The binder covers a patch of helices and loops on an FCP1 homology domain-containing protein from Pseudomonadota, a surface where acidic side chains lie among leucines, aromatic rings and an arginine.

The target sequence is: MHRSEIYVFLDFDGVTHPLREVEDFRCLPRIEAVLREFDECRVVITSDWRTLFSLRRLQTHFSDDIRERVIGTTPLLLPTHGADFYGLREAEARQWLAQRQAADAPWLAIDDAPGNWPTRARLLLTDFKCGFMDDDAERMRTVLRALRAGTHHEADDPSPRLAWGRPELAPGT

The starting design, a helical minibinder of 82 residues, is: MSEKEKEKKRKKMIKIVDKIMKMVPSDDPFVYRGLRKAKTYLIANRLTPSLLALLEILYNTVTDEEMKELVEEMIEIAKEVV

Structure prediction before any mutation:
Amino acid sequence: MHRSEIYVFLDFDGVTHPLREVEDFRCLPRIEAVLREFDECRVVITSDWRTLFSLRRLQTHFSDDIRERVIGTTPLLLPTHGADFYGLREAEARQWLAQRQAADAPWLAIDDAPGNWPTRARLLLTDFKCGFMDDDAERMRTVLRALRAGTHHEADDPSPRLAWGRPELAPGT
Amino acid sequence: MSEKEKEKKRKKMIKIVDKIMKMVPSDDPFVYRGLRKAKTYLIANRLTPSLLALLEILYNTVTDEEMKELVEEMIEIAKEVV
């Protein structure tokens, strides 16, 4: 079957393992279980780990059958793109898509930091204390089915600007 | 500035980041994520305007006075090498 590819922009810290705990990728098997159900998914790594390690090195965290579906890392953009860090990771992902002539392709982000992804409808937000859990897997399936069918709808409400760089939602700013 | 001096300043900033990371409460993911990103830049030897911008955002985000002083110290060092 020749399905269009769906791009999954994947963070590590707070997703594949809880933030501030051992970096053992303990949640990755749960993500991989969903990826095995949707063979048109391609993984693109958004994690800051991509500044330290090559794609080949990052691929070693994944199971052998998934490794070849981890196809890239997003480019590094300057934080002045949005005048702060709000939405920078989404901008990096959209530039990656544009560079592949795939700007209109279906995509989903998995991240624990909502300020990274202004387009809230495309963000699967994890709890940073836990990482990717079973309820996240069920939400991932729901979004992927909608993306596959071309029926996924964008929410009007953007992600909040509570990302670690701007306290704009705090009183007095 | 010599490459040797830049290396000393980079390593000093890494030590400051590590100190602050130990001070961040476990329920504050925002400051911790910023510190992780700064450390990644420093380890990767990316002494660029992006690092300085990140440190300035961190300064405005932290509320603890000791942490603010440490971030300010990093900013002053970064201005010398960026």

All structures and effects on binding described here come from a computational model's assessment of the interface, not from measurement. Each trial makes a few swaps in the reference, the best design so far, which stays in place unless a variant outranks it.

What does P29G+F30D+T40S do in the binder's second helix? Predicted affinity falls sharply. G29 only grazes target F128, and D30 loses the phenylalanine's contact with target W164. S40, a methyl group short of threonine, keeps target L52 but lets go of D48 and T51. The binder shifts, plausibly because packing thins in several places at once.

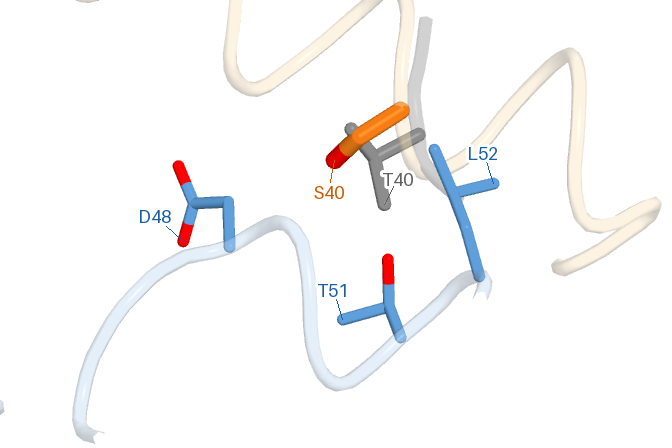
T40S beside target D48, T51 and L52, with the old side chain gray, the new one orange and target residues blue. Throughout, dashed lines are the polar contacts of just the one model drawn; only those that persist from model to model count as bonds in the text.

How does R33T+A44V, in the same helix, fare? It is strongly disfavored by the calculation, and the binder cannot be placed reliably. In the reference, R33 lies against target L19, A113 and W164 and holds D112 by both a salt bridge and a backbone hydrogen bond. Short, uncharged threonine probably cannot do that job, though A44V, at the interface's edge, may contribute.

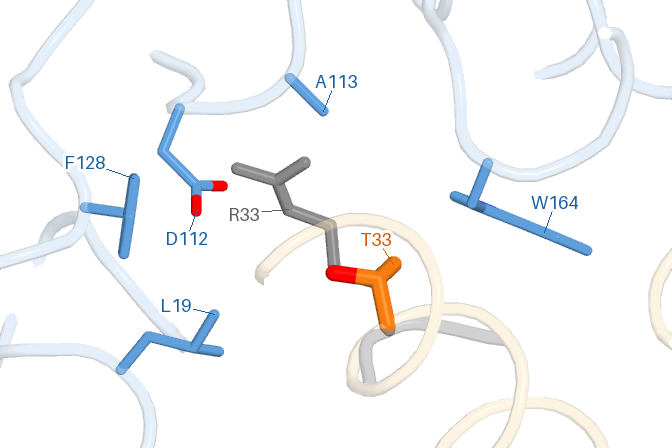
R33T laid onto the earlier pose, near target L19, D112 and A113.

What about G34W+K37H, a helical turn apart? The predicted effect is strongly negative, with no dependable binding arrangement. Binder K37 pairs with target D48 and rests on F85, and a mostly neutral histidine would weaken that pairing. G34 just brushes target W164, so a tryptophan there may lack room.

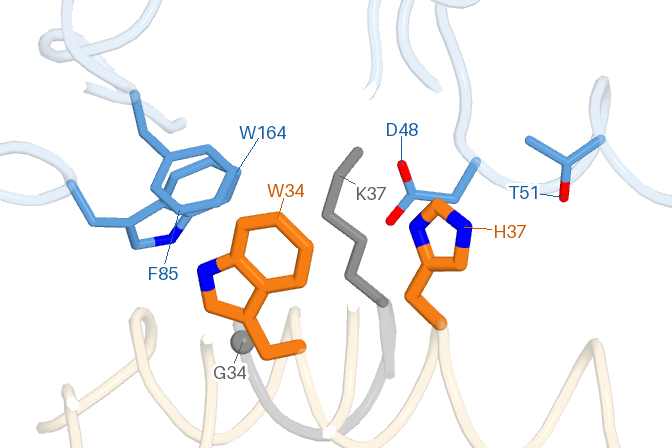
G34W and K37H with target D48, T51, F85 and W164.

Where does S26E+R33K+I43V lead? It is expected to hurt badly. E26, in the binder's first loop, stays marginal, and V43 still touches target L52. K33 keeps a salt bridge to target D112 and adds D11 and D111, but approaches the like charge of R89. The binder moves, and its third helix leaves target W164, so extra salt bridges do not guarantee a better fit.

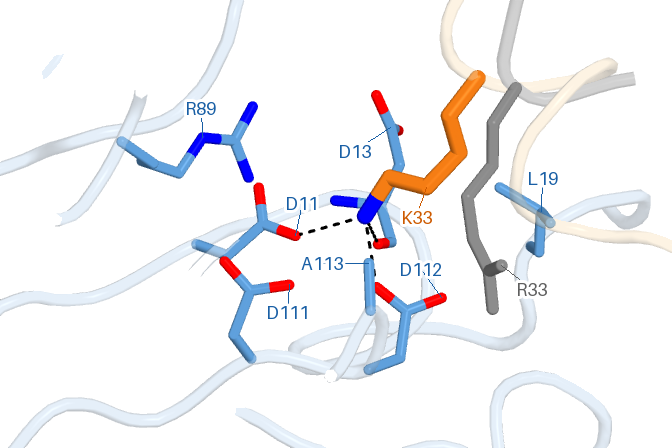
R33K among target D11, D13, R89, D111 and D112.

What happens with G34L+L54N, on the second and third helices? Predicted affinity falls steeply, and the binder's position becomes uncertain. Binder L54 sits against target F85 and W164, rings that likely suit polar asparagine poorly. Leucine also adds bulk where glycine has no side chain.

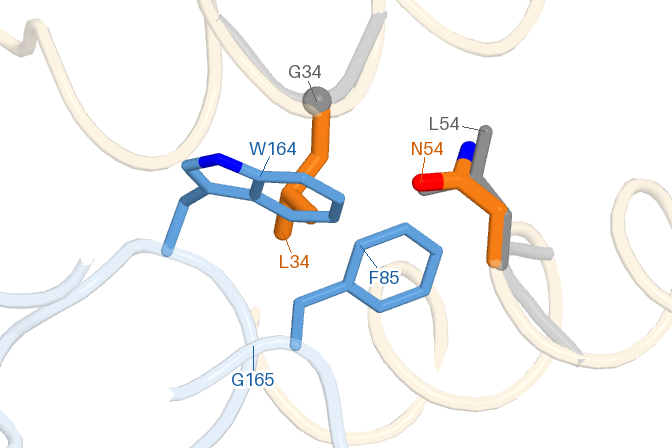
G34L and L54N laid onto the earlier pose, beside target F85 and W164.

How does F30L+L54F, an exchange of hydrophobic side chains, compare? It is predicted to be highly deleterious. Both original residues touch target W164, and the variant finds no trustworthy placement. Shape may matter as well as oiliness, but the contacts do not say which swap is responsible.

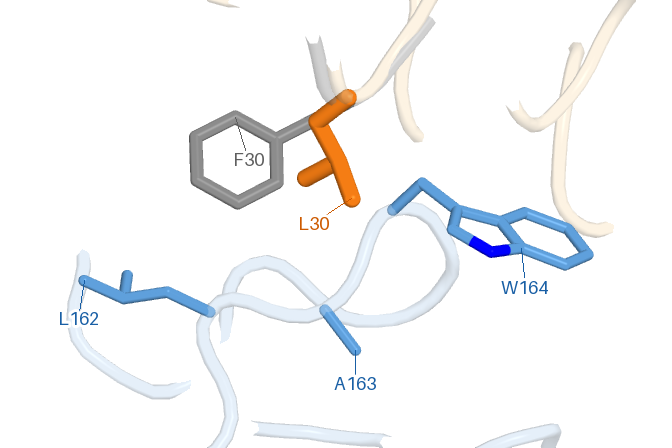
F30L laid onto the earlier pose, near target L162, A163 and W164.

What follows from Y32Q+G34R+I57L? The calculation heavily disfavors it and leaves the complex unresolved. The swaps remove the binder's Y32 ring from target L19 and R20, reshape the side chain against target F85 and W164, and again enlarge position 34. Any of these could be costly.

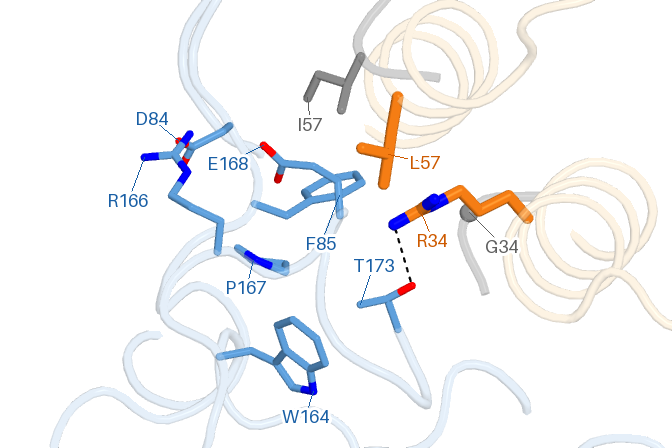
G34R and I57L with target D84, F85, W164 and R166.

And R36Y+K37H, in the middle of the second helix? Predicted affinity drops far below that of the reference, with no credible docking. Binder R36 forms salt bridges with target D13 and E23, and K37 with D48. Two largely neutral rings would presumably leave these acids without their positive partners.

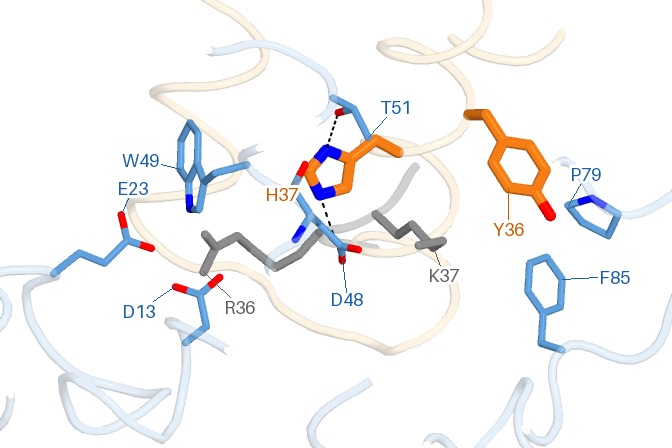
R36Y and K37H with target D13, E23, D48 and F85.

What is the effect of V24E+R33K, in the first loop and second helix? It is expected to hurt. Binder position 24 trades a backbone hydrogen bond with target R20 for a salt bridge. K33 still pairs with target D112 but loses the hydrogen bond to its backbone and the packing against A113 and W164, and the binder sits differently. Charge alone seems not to replace arginine's broad, flat tip, although R33K is never tested by itself.

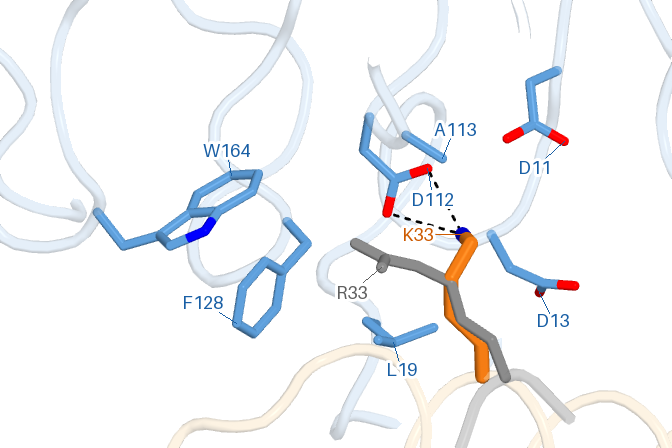
R33K with target L19, D112, A113 and W164.

How does L54I+I57M, in the third helix, fare? Predicted affinity rises, and this variant becomes the reference. I54 keeps target F85 while giving up W164. The longer, flexible M57 touches both and extends to A163, and binder T61 gains a backbone hydrogen bond with target R166. Methionine's reach may explain the gain, but the two swaps are not separated.

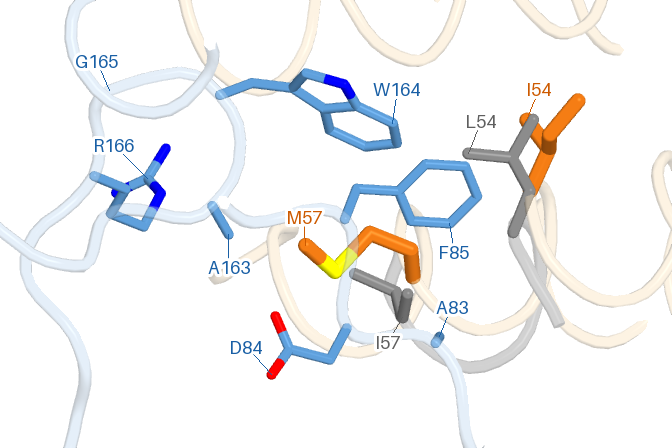
L54I and I57M against target F85, A163 and W164.

What does F30D+I54L do on this background? The predicted effect is negative. Binder F30 now lies against target G165 and R166, whereas D30 finds no lasting partner. L54 still meets target F85, but the binder shifts and its D28 loses a salt bridge to target R166. A looser hold on that stretch of the target is a plausible cause.

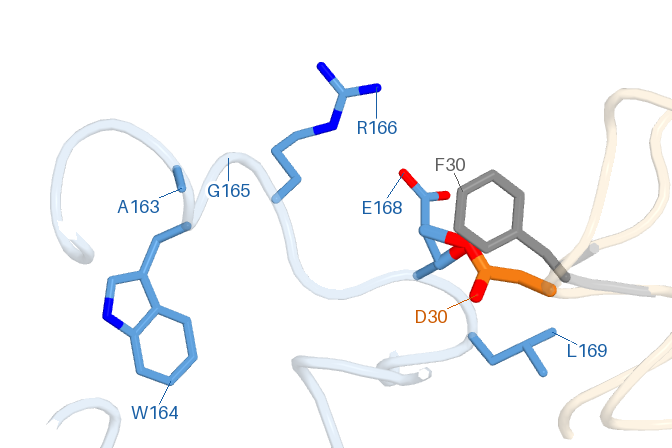
F30D near target W164, G165, R166 and E168.

What comes of V24I+R36P+Y41T? It is predicted to be severely deleterious, and no reliable complex emerges. Proline is the natural suspect, since it removes the charge facing target D13 and E23 and tends to break helices. Binder V24 engages target R20 through the backbone and Y41 only skims the target, though their swaps cannot be cleared.

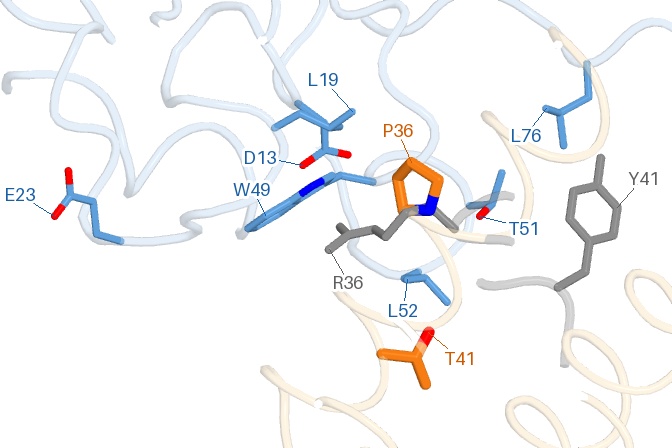
R36P and Y41T with target D13, E23, T51 and L76.

How about F30D+R36K, both in the second helix? The pair is favored by the calculation and is carried forward. K36 preserves the salt bridges to target D13 and E23, packs against D13 and hydrogen-bonds to the backbone of L19. D30 this time rests on target W164 and makes a backbone hydrogen bond with it. F30D also appears in two losing variants, so either its value depends on context or R36K outweighs it.

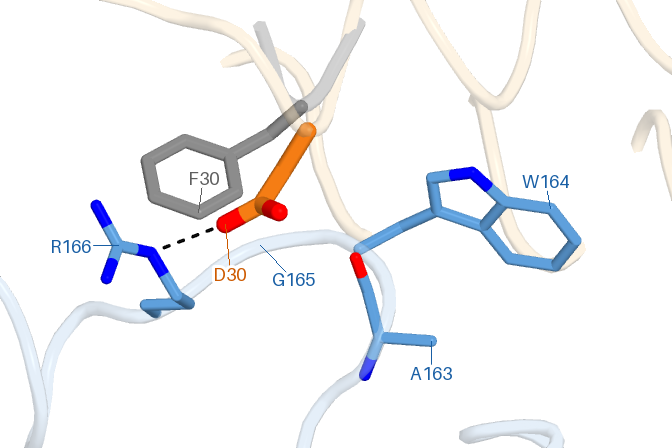
F30D beside target A163, W164, G165 and R166.

Where does R33L+R46H take the design? Predicted affinity falls a long way, and the model cannot settle on a placement. Leucine might still pack near target L19, but its side chain offers D112 neither charge nor a hydrogen bond. Binder R46, in the loop after the second helix, touches target T51, and its share of the loss is unknown.

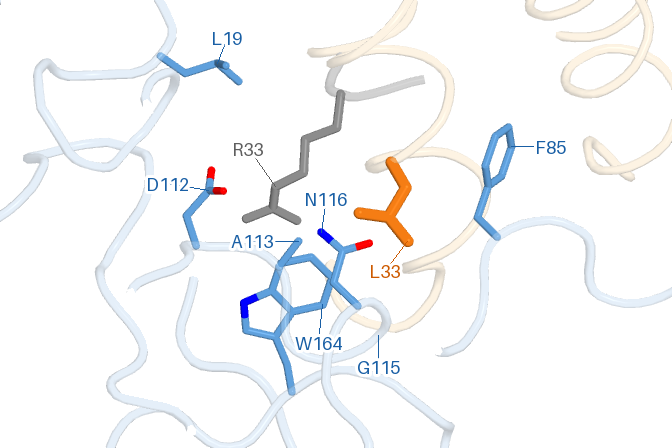
R33L with target L19, D112 and A113.

What does S26D+R46L+I54L do across the two loops and third helix? It is expected to help, and all three swaps enter the reference. Where serine hardly reaches target R20, D26 forms a salt bridge, a likely contributor. L46 largely withdraws from target T51, and the restored L54 stays on F85. Binder K37, T40 and Y41 gain packing on target F85, T51 and L78, respectively, while K36 loses its hydrogen bond to target L19.

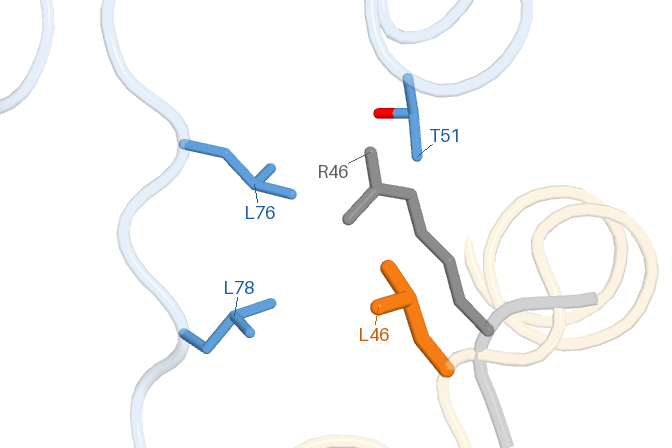
R46L near target T51, L76 and L78.

How does V24W+Y32Q compare? The predicted effect is large and negative, leaving the binding geometry in doubt. Both binder positions meet target R20, V24 through a backbone hydrogen bond and Y32 by packing that also covers L19. Glutamine lacks tyrosine's broad ring, and tryptophan may distort the loop.

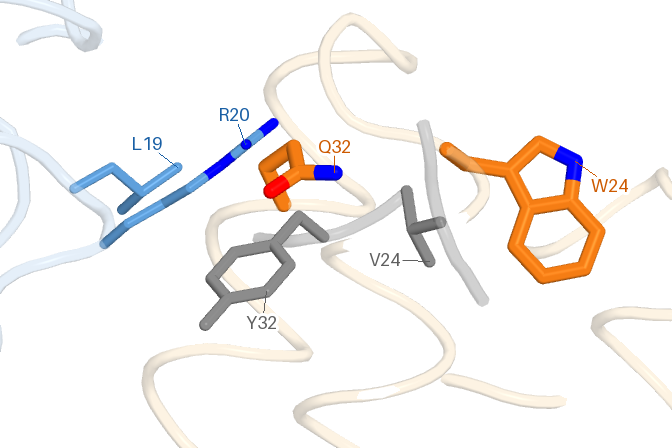
V24W and Y32Q with target L19 and R20.

What happens with D26E+L54F? It is predicted to be about neutral, so the reference stands. The longer E26 loses the salt bridge to target R20, and binder M21 loses its hydrogen bond there too. F54 keeps target F85 and adds W164. Gains and losses may cancel, and phenylalanine appears tolerable at 54 on this background.

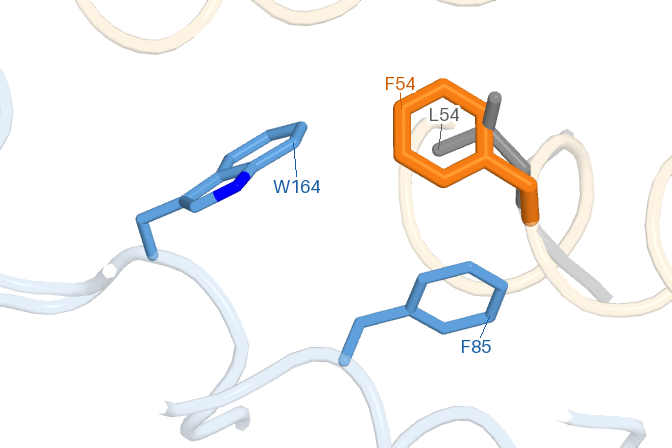
L54F against target F85 and W164.

The best design overall carries S26D+F30D+R36K+R46L+I57M, with position 54 back at leucine. It ranks far above the start in the calculation, and its interface is modelled with confidence.

Its sequence is: MSEKEKEKKRKKMIKIVDKIMKMVPDDDPDVYRGLKKAKTYLIANLLTPSLLALLEMLYNTVTDEEMKELVEEMIEIAKEVV

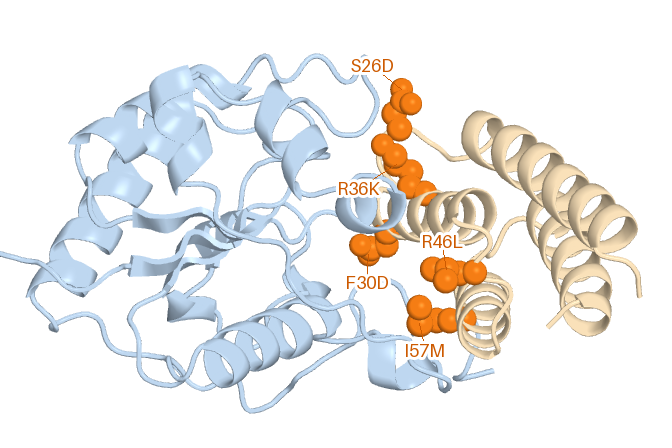
The final complex, with the target pale blue, the binder pale orange and side chains that differ from the start as orange spheres.

Against this target, the predictions favor a second helix that presents positive charges to the acidic surface: arginine at 33 for target D112, lysine at 36 for D13 and E23 (arginine also pairs there), and lysine at 37 for D48. Around these, binder P29 packs against target F128, Y32 against L19 and R20, and T40 and I43 against L52. Target R20 is best met by backbone hydrogen bonds from binder positions 21, 24 and 25, plus a short acidic side chain at 26. Target F85 calls for hydrophobic partners on the third helix, such as L54 and M57. Aspartate at binder position 30 fares well only in some combinations.

The calculations disfavor variants that replace binder R33, neutralize 36 or 37, enlarge G34, remove the ring at 32, make 54 polar or put proline in the middle of the second helix. Because every trial combines swaps, these preferences are inferences from the series as a whole.